# Antibody variants against a Sinorhizobium HTH psq-type domain-containing protein

The target, an HTH psq-type domain-containing protein from Sinorhizobium, offered the binder a surface of helices and adjoining loops, with a mixture of charged, polar and hydrophobic side chains. The binder was an antibody Fv.

Target sequence: MPMPNDVAEIASMIRRLEETGMSRKAIAEGANVGASAITRIMLGDAKSPSFRVVNSIKRFYGETFPNADPPQQRFAPGCAPRAGR

Starting design: VH: EVQLVQSGAEVKKPGASVKVSCKASGYSFINSIIHWVRQAPGQGLEWIGGINIRIDSTVYRRKFQGRVTMTADTSTSTVYMELSSLRSEDTAVYYCARITQYLVFDVWGQGTLVTVSS VL: DVQVTQSPSSLSASVGDRVTITCRSSQSLLSFLGINLLSWYLHKPGKAPQLLIYEASNRASGVPDRFSGSGSGTDFTLTISSLQPEDFATYYCMQSSGGTFTFGQGTKVEIK

The predicted pose of the binder on its target:
């Protein structure tokens, strides 16, 4: 059985994709999954989405956001260089 | 290293169009989402829109709908923003920026000054 | 459209001062996943904006710990605990909810 974390994880991924300006239709097409599957996940109705649906959404998310690192910023020069010690 | 490098400053007359380029390097261009933000003199930052390159999907702020077009050329790793029917209030520095999964702009281009004057 | 409003519009401060800037949203920015979709940027003339804070309270890597963000829902605060010479700039909050992005009008922090 799919674990609750898997459903919550892919719902989070779908939401983040939406918040970049993508429609659910575009997400379904990009992930190669049915639009009804997206809708059921987001409504909380999909208790056990198939392994293929879960992996397809995770793959599409990873393709969209290949860098998993938190945002980085190069701040003022005095903060960047390491001391030569 | 991830970089966004923009085309140079432009001077345009009212009613013309401008097309600003944003070349990406240091990461997989096809897997990116690029947005555009501008700042008019003495004004704050203003979001214009964005493009998801892999699926060729655009979103535009309603204020710019009908005047802005964003496109991508994957062979040159370049995004373009074209703004038409220019007015003097479109004078601004235009930035491209990469959006992250945290819904923030972490990497920005250097900016392109577009001046619209008669 | 979700509007965000900053206060104050400008302030004068000295090196070493504690600076507080507020951002108020017309709608809650708390996502259904419990994440506040509000970020803070620093902007100096002639340079690109720089990300400081994401998700209301997380510092971007490399940002000094004198910068902190707080708040939830509709009311958010950026605090600079001890202002440094390089911190004189204009600060913007940005909402990223609902597939659109809106910046506050900015807060200019000037040397006294």
């Amino acid at each position: 059985m799919p674990m609750p974390n898997d459903v919550a994880e892919i719902a989070s991924m779908i939401r983040r994709l939406e918040e970049t300006g993508m429609s659910r239709k575009a997400i379904a097409e990009g992930a190669n999954v049915g639009a009804s599957a997206i809708t059921r996940i987001m409504l909380g109705d999909a208790k056990s989405p198939s392994f293929r649906v879960v992996n397809s959404i995770k793959r599409f998310y990873g393709e969209t956001f290949p860098n998993a690192d938190p945002p980085q910023q190069r701040f003022a020069p005095g903060c960047a260089p390491r001391a030569g010690r | 290293e991830v970089q966004l490098v923009q085309s140079g400053a432009e001077v345009k007359k009212p009613g013309a169009s401008v097309k600003v380029s944003c070349k990406a390097s240091g990461y997989s261009f096809i897997n990116s989402i690029i947005h555009w933000v501008r700042q008019a003199p003495g004004q704050g930052l203003e979001w214009i829109g964005g493009i998801n390159i892999r699926i060729d999907s655009t979103v535009y702020r309603r204020k710019f709908q009908g005047r802005v077009t964003m496109t991508a050329d994957t062979s040159t790793s370049t995004v373009y923003m074209e703004l038409s029917s220019l007015r003097s209030e479109d004078t601004a520095v235009y930035y491209c920026a990469r959006i992250t999964q945290y819904l923030v702009f972490d990497v920005w281009g250097q900016g392109t000054l577009v001046t619209v004057s008669s | 459209d979700v509007q965000v409003t900053q206060s104050p519009s400008s302030l004068s401060a000295s090196v070493g001062d504690r600076v507080t800037i507020t951002c108020r949203s017309s709608q809650s920015l708390l996502s259904f996943l419990g994440i506040n979709l509000l970020s803070w940027y620093l902007h100096k003339p002639g340079k690109a904006p720089q990300l400081l804070i994401y998700e209301a309270s997380n510092r971007a890597s490399g940002v000094p710990d004198r910068f902190s963000g707080s708040g939830s829902g509709t009311d958010f605060t950026l605090t600079i605990s001890s202002l440094q010479p390089e911190d004189f700039a204009t600060y913007y909050c940005m909402q990223s909810s609902g597939g659109t992005f809106t910046f506050g009008q900015g807060t200019k922090v000037e040397i006294k």

Every structure and outcome here reflects how a computational model saw the interface, and none was measured in a laboratory. Binder residues are marked HC (heavy chain) or LC (light chain) and numbered sequentially along each chain, while unmarked residues belong to the target. Each trial was built on and compared with the reference, meaning the best design so far. The first reference was the starting design, which could not be placed reliably on the target.

Trial 1. HC N52K put a positive charge in CDR-H2, and LC G99N added a side chain in CDR-L3. Neither original residue had known contacts. The predicted effect was negative, and the pair was dropped. The variant also lacked a dependable pose, so contacts offered no explanation.

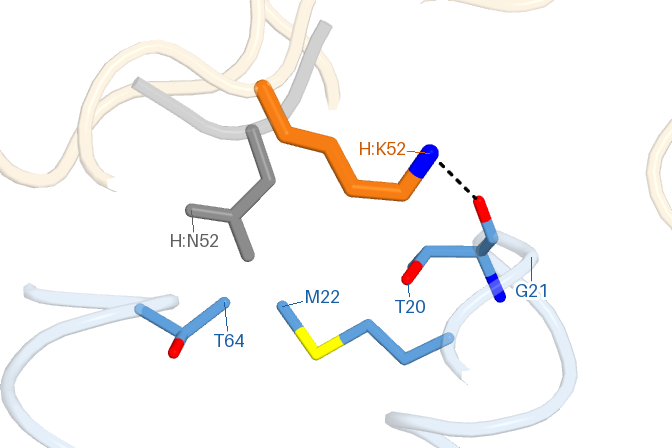
HC N52K is shown with target T20, G21, M22 and T64, with the old side chain gray, the new one orange and target residues blue, as in all the close-ups. Each close-up shows one of several predicted models, with close polar atoms joined by dashes; the description keeps to bonds found in a majority of the models.

Trial 2. HC Q101D exchanged a CDR-H3 amide, whose partners were unknown, for a shorter acid. This edit was expected to hurt and was set aside. Lost reach or added charge may have mattered, but the placement remained too uncertain to tell.

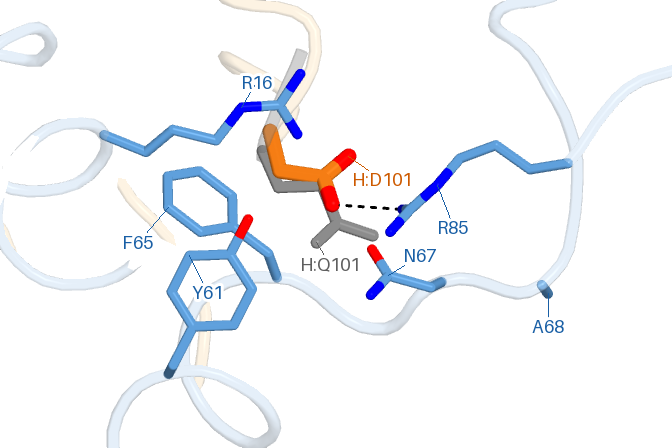
HC Q101D is shown with target R16, Y61, F65 and N67.

Trial 3. HC D106N removed a charge from CDR-H3, while LC A60L enlarged a small CDR-L2 residue. Neither position had assignable contacts. Together they had a negative predicted effect, with no trustworthy pose to explain it, and the reference stood.

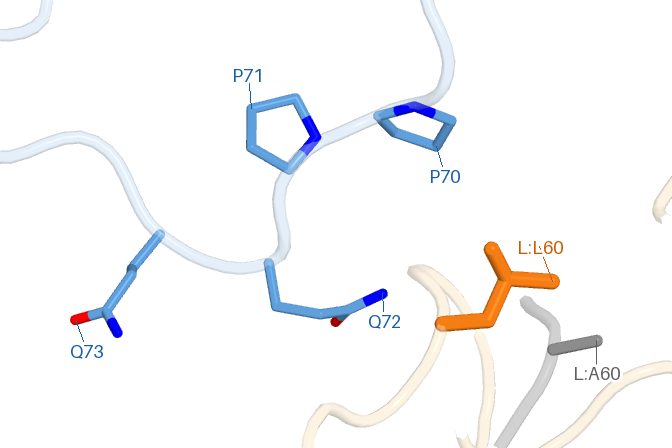
LC A60L appears beside target P70, P71, Q72 and Q73.

Trial 4. HC I55Q made a CDR-H2 position polar, and LC S96A removed a hydroxyl from CDR-L3, again without known partners. The combination was expected to hurt and was discarded. Its position on the target stayed unresolved, as did the cause.

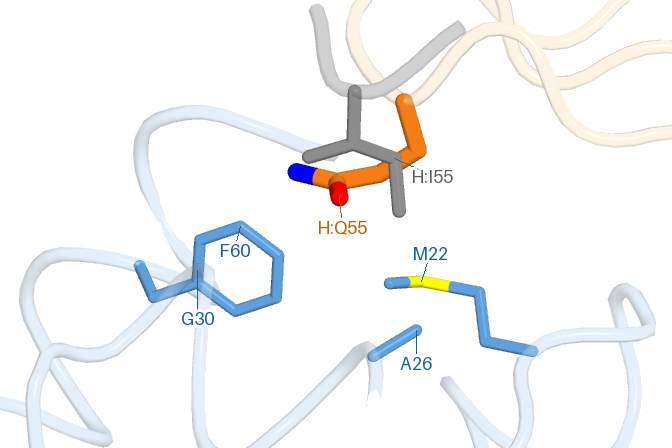
HC I55Q is drawn with target M22, A26, G30 and F60.

Trial 5. HC I99F and HC Y102V added one aromatic ring to CDR-H3 and removed another, at sites with undetermined contacts. The prediction was negative, so the starting design remained the reference. No reliable complex emerged to suggest why.

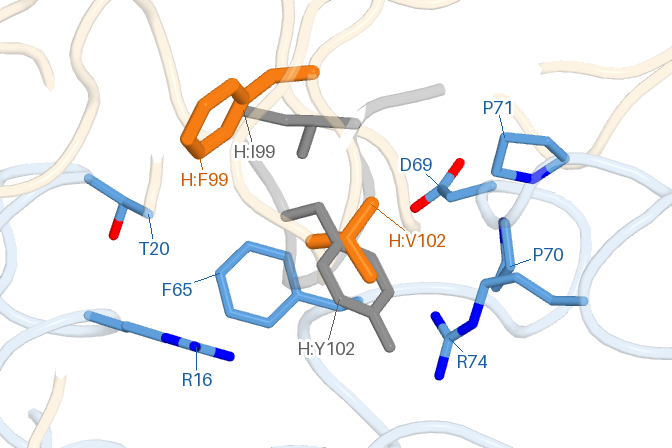
HC Y102V and HC I99F are shown with target R16, T20, F65 and P71.

Trial 6. HC N52F placed an aromatic ring in CDR-H2, and LC F32D replaced one with an acid in CDR-L1. What the old residues touched was unknown. The predicted effect was strongly positive, and this variant became the reference. The Fv now had a well-defined pose, with HC F52 against T20, G21 and M22 and LC D32 in a salt bridge with R15. A ring plausibly suited that uncharged end of the helix better than asparagine or the lysine of trial 1, although neither edit was tested alone.

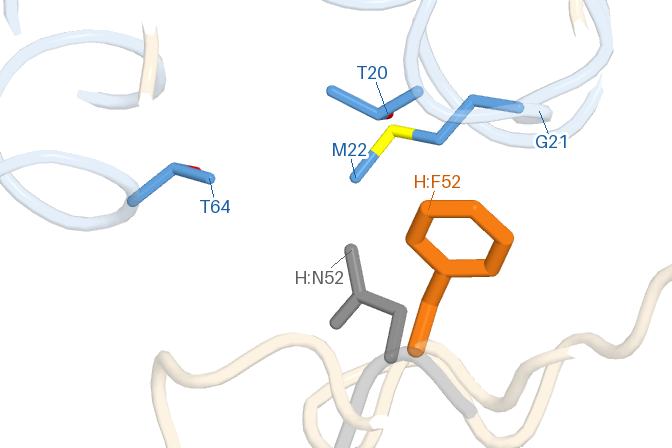
HC N52F is shown with target T20, G21, M22 and T64.

Trial 7. LC S31N and LC L33D both altered CDR-L1, where the serine had no consistent partner and the leucine rested on S12. They were expected to help greatly, and both were carried forward. LC N31 lay against R15 and hydrogen-bonded to E19. LC D33 contacted S12 and R15, forming a hydrogen bond with the first and a salt bridge with the second. HC L103 also gained contact with R16. The pair probably worked by giving this polar helix face complementary partners.

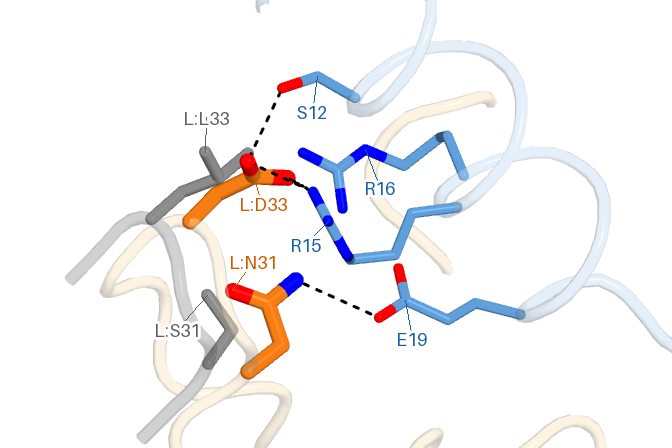
LC L33D and LC S31N appear with target S12, R15, R16 and E19.

Trial 8. LC L37Y enlarged a CDR-L1 leucine that leaned on E19. Its predicted effect was negative, so leucine stayed. The tyrosine hydrogen-bonded to R16, but LC D33 lost its hydrogen bond to S12 and its hold on R15. The bulky ring apparently gained one interaction at the expense of a more useful network.

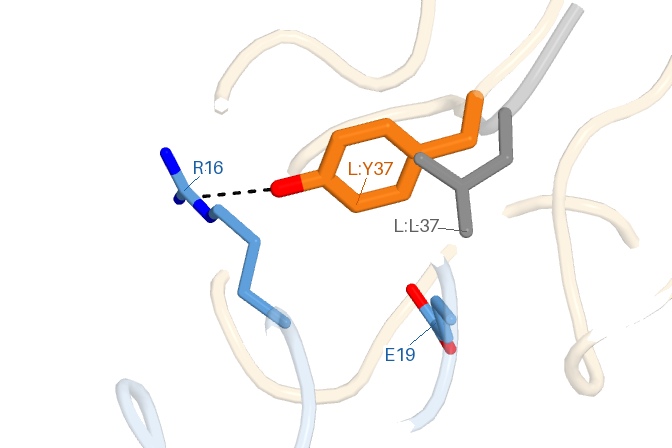
LC L37Y is drawn with target R16 and E19.

Trial 9. HC L103F enlarged a CDR-H3 residue lying against R16, E19 and T20. LC N31D put a charge on the residue that touched R15 and hydrogen-bonded to E19. The pair was expected to hurt badly and was dropped. The Fv could no longer be placed with confidence. Crowding by the ring and repulsion between the new acid and E19 were both possible causes.

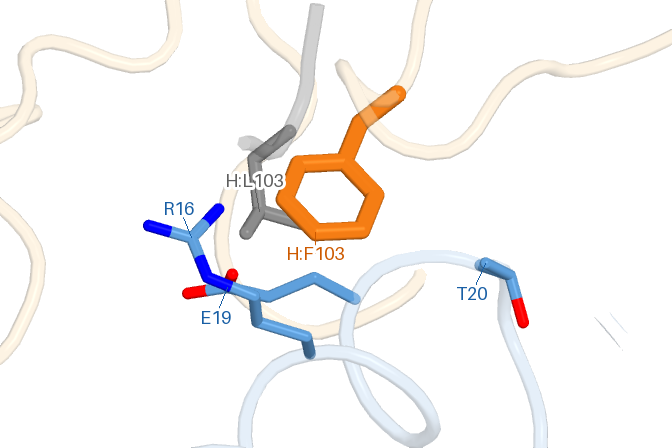
HC L103F is shown with target R16, E19 and T20.

Trial 10. LC D33E lengthened the acid that engaged S12 and R15, while LC Y54F removed the hydroxyl from a framework residue touching P71. The predicted effect was strongly negative, leaving the reference unchanged. LC E33 kept the S12 hydrogen bond but paired with R16 instead of R15, and LC F54 covered P70 and P71. The hydrogen bond from LC N31 to E19 disappeared, as did the contacts of HC Y102 with D69 and HC L103 with R16. The longer acid may have shifted the interface, though the framework edit could have contributed.

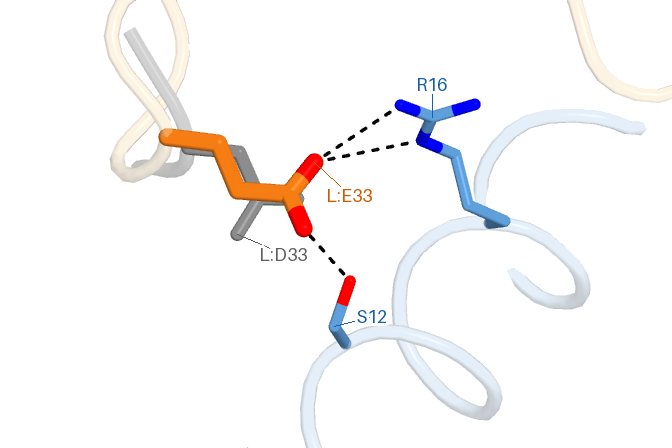
LC D33E is shown with target S12 and R16, with the old binder laid onto the new pose.

Trial 11. HC Q101E was combined with LC N31S. The glutamine had touched F65 and hydrogen-bonded to Y61, the N67 backbone and, through its own backbone, R16. The asparagine had engaged R15 and E19. These edits were expected to hurt considerably, and neither was kept. HC E101 retained the other partners but lost N67, perhaps because a charged glutamate side chain cannot donate a hydrogen bond. LC S31 only grazed E19, and packing was lost between HC Y102 and D69 and between LC D33 and R15. Either missing amide could have explained the decline.

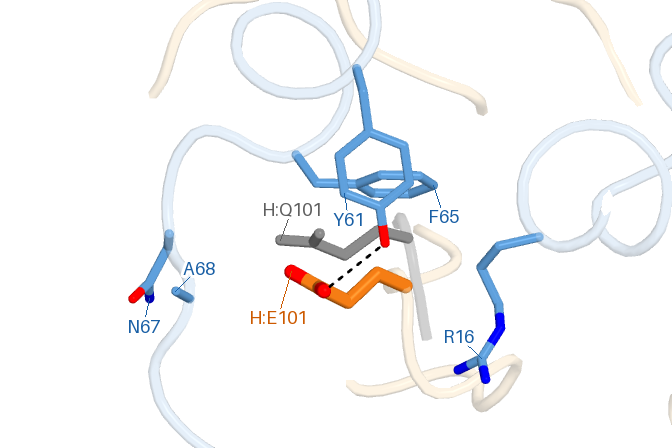
HC Q101E appears with target R16, Y61, F65, N67 and A68.

Trial 12. HC Y102F changed a residue that lay along D69, P70 and P71 and hydrogen-bonded to the A68 backbone. LC D33T replaced the acid facing S12 and R15. The predicted effect was negative, and the reference held. HC F102 preserved the packing without the hydrogen bond, while LC T33 merely brushed S12 and R16. The loss of polar interactions at one or both sites was the likely cost.

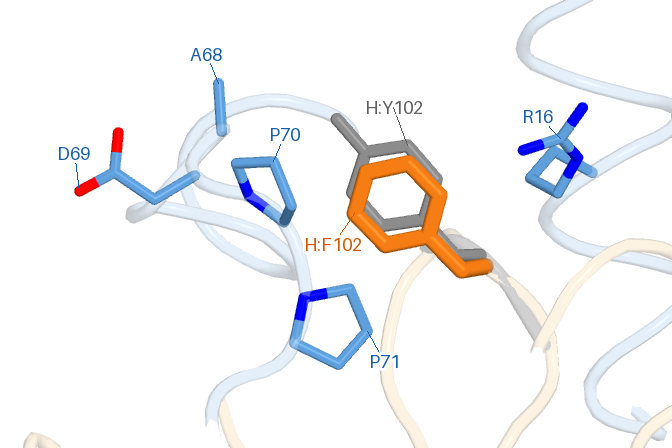
HC Y102F is drawn with target R16, A68, D69, P70 and P71.

Trial 13. HC S57W enlarged a CDR-H2 residue that scarcely reached A26, and LC D32Q neutralized an acid that by now simply rested against R15. The combination was expected to hurt and was set aside. Yet HC W57 hydrogen-bonded to the G21 backbone and covered M22, S23 and A26, while LC Q32 added a hydrogen bond to R15. HC Y102 lost touch with D69, but the contacts did not clearly explain the result.

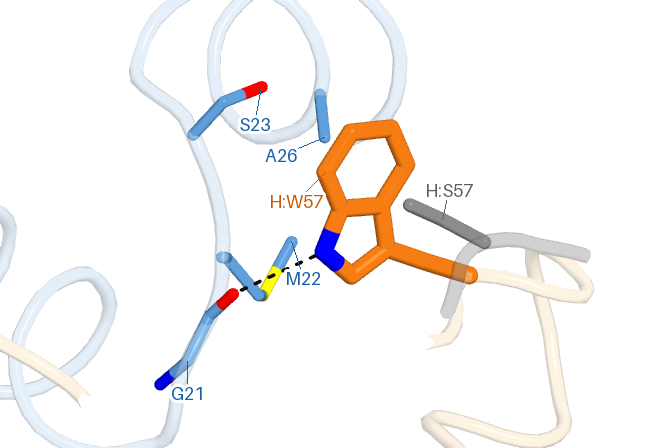
HC S57W is shown with target G21, M22, S23 and A26.

Trial 14. LC F101E substituted an acid for a CDR-L3 ring that sat against T20. The predicted effect was roughly neutral, and the reference was retained. The glutamate hardly reached E19, HC I55 lost contact with M22, and HC Q101 lost its hydrogen bond to Y61. These interactions may therefore have contributed little.

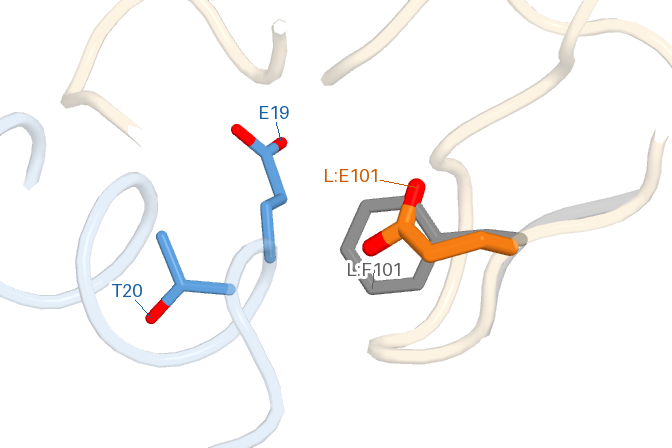
LC F101E appears beside target E19 and T20.

Trial 15. HC L103A shortened the leucine that contacted R16, E19 and T20. This edit was expected to help, and it entered the reference. The alanine touched only E19. Neighboring HC Y102 gained R16 while losing D69, and HC Q101 lost its hydrogen bond to Y61. A smaller residue may have let CDR-H3 settle more comfortably against the helix, which would also fit the result with phenylalanine in trial 9.

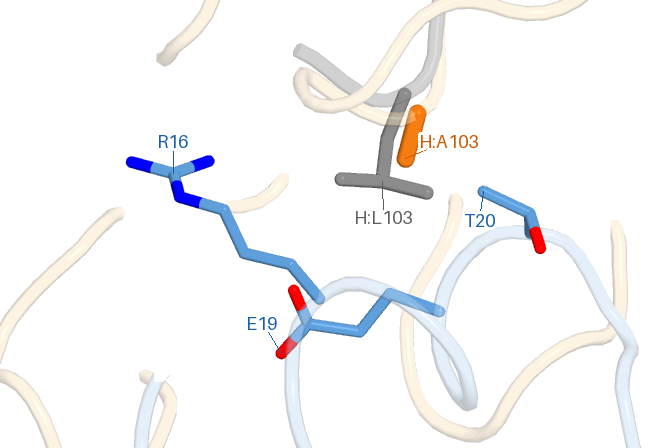
HC L103A is shown with target R16, E19 and T20.

The best design overall came from trial 15 and carried HC N52F, HC L103A, LC S31N, LC F32D and LC L33D. It ranked far above the start and had a confidently predicted interface.

Final design: VH: EVQLVQSGAEVKKPGASVKVSCKASGYSFINSIIHWVRQAPGQGLEWIGGIFIRIDSTVYRRKFQGRVTMTADTSTSTVYMELSSLRSEDTAVYYCARITQYAVFDVWGQGTLVTVSS VL: DVQVTQSPSSLSASVGDRVTITCRSSQSLLNDDGINLLSWYLHKPGKAPQLLIYEASNRASGVPDRFSGSGSGTDFTLTISSLQPEDFATYYCMQSSGGTFTFGQGTKVEIK

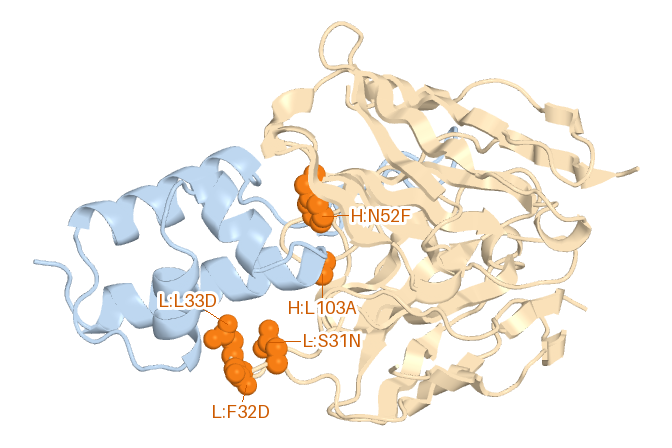
The whole final complex is shown with the target pale blue, the binder pale orange and the side chains that differ from the start as orange spheres.

Against this target, the predictions favored short polar side chains facing S12, R15 and E19: asparagine at LC 31 and aspartate at LC 32 and LC 33. They favored an aromatic ring at HC 52 over T20, G21 and M22. In CDR-H3, they preferred glutamine at HC 101 and tyrosine at HC 102, which hydrogen-bonded to the backbone of N67 and A68 respectively, followed by a small residue at HC 103. Untested contacts completed the modelled interface, including salt bridges from HC R54 to E63 and LC E55 to R16, and hydrophobic LC framework residues around F75.

The predictions disfavored tyrosine at LC 37 and aspartate at HC 101. With less certainty, because the edits came in pairs, they also argued against added bulk at HC 57 or HC 103, glutamate at HC 101, replacing the amide at LC 31, and lengthening or removing the acid at LC 33. Overall, they favored side chains of suitable length and polarity over those that simply touched more of the target.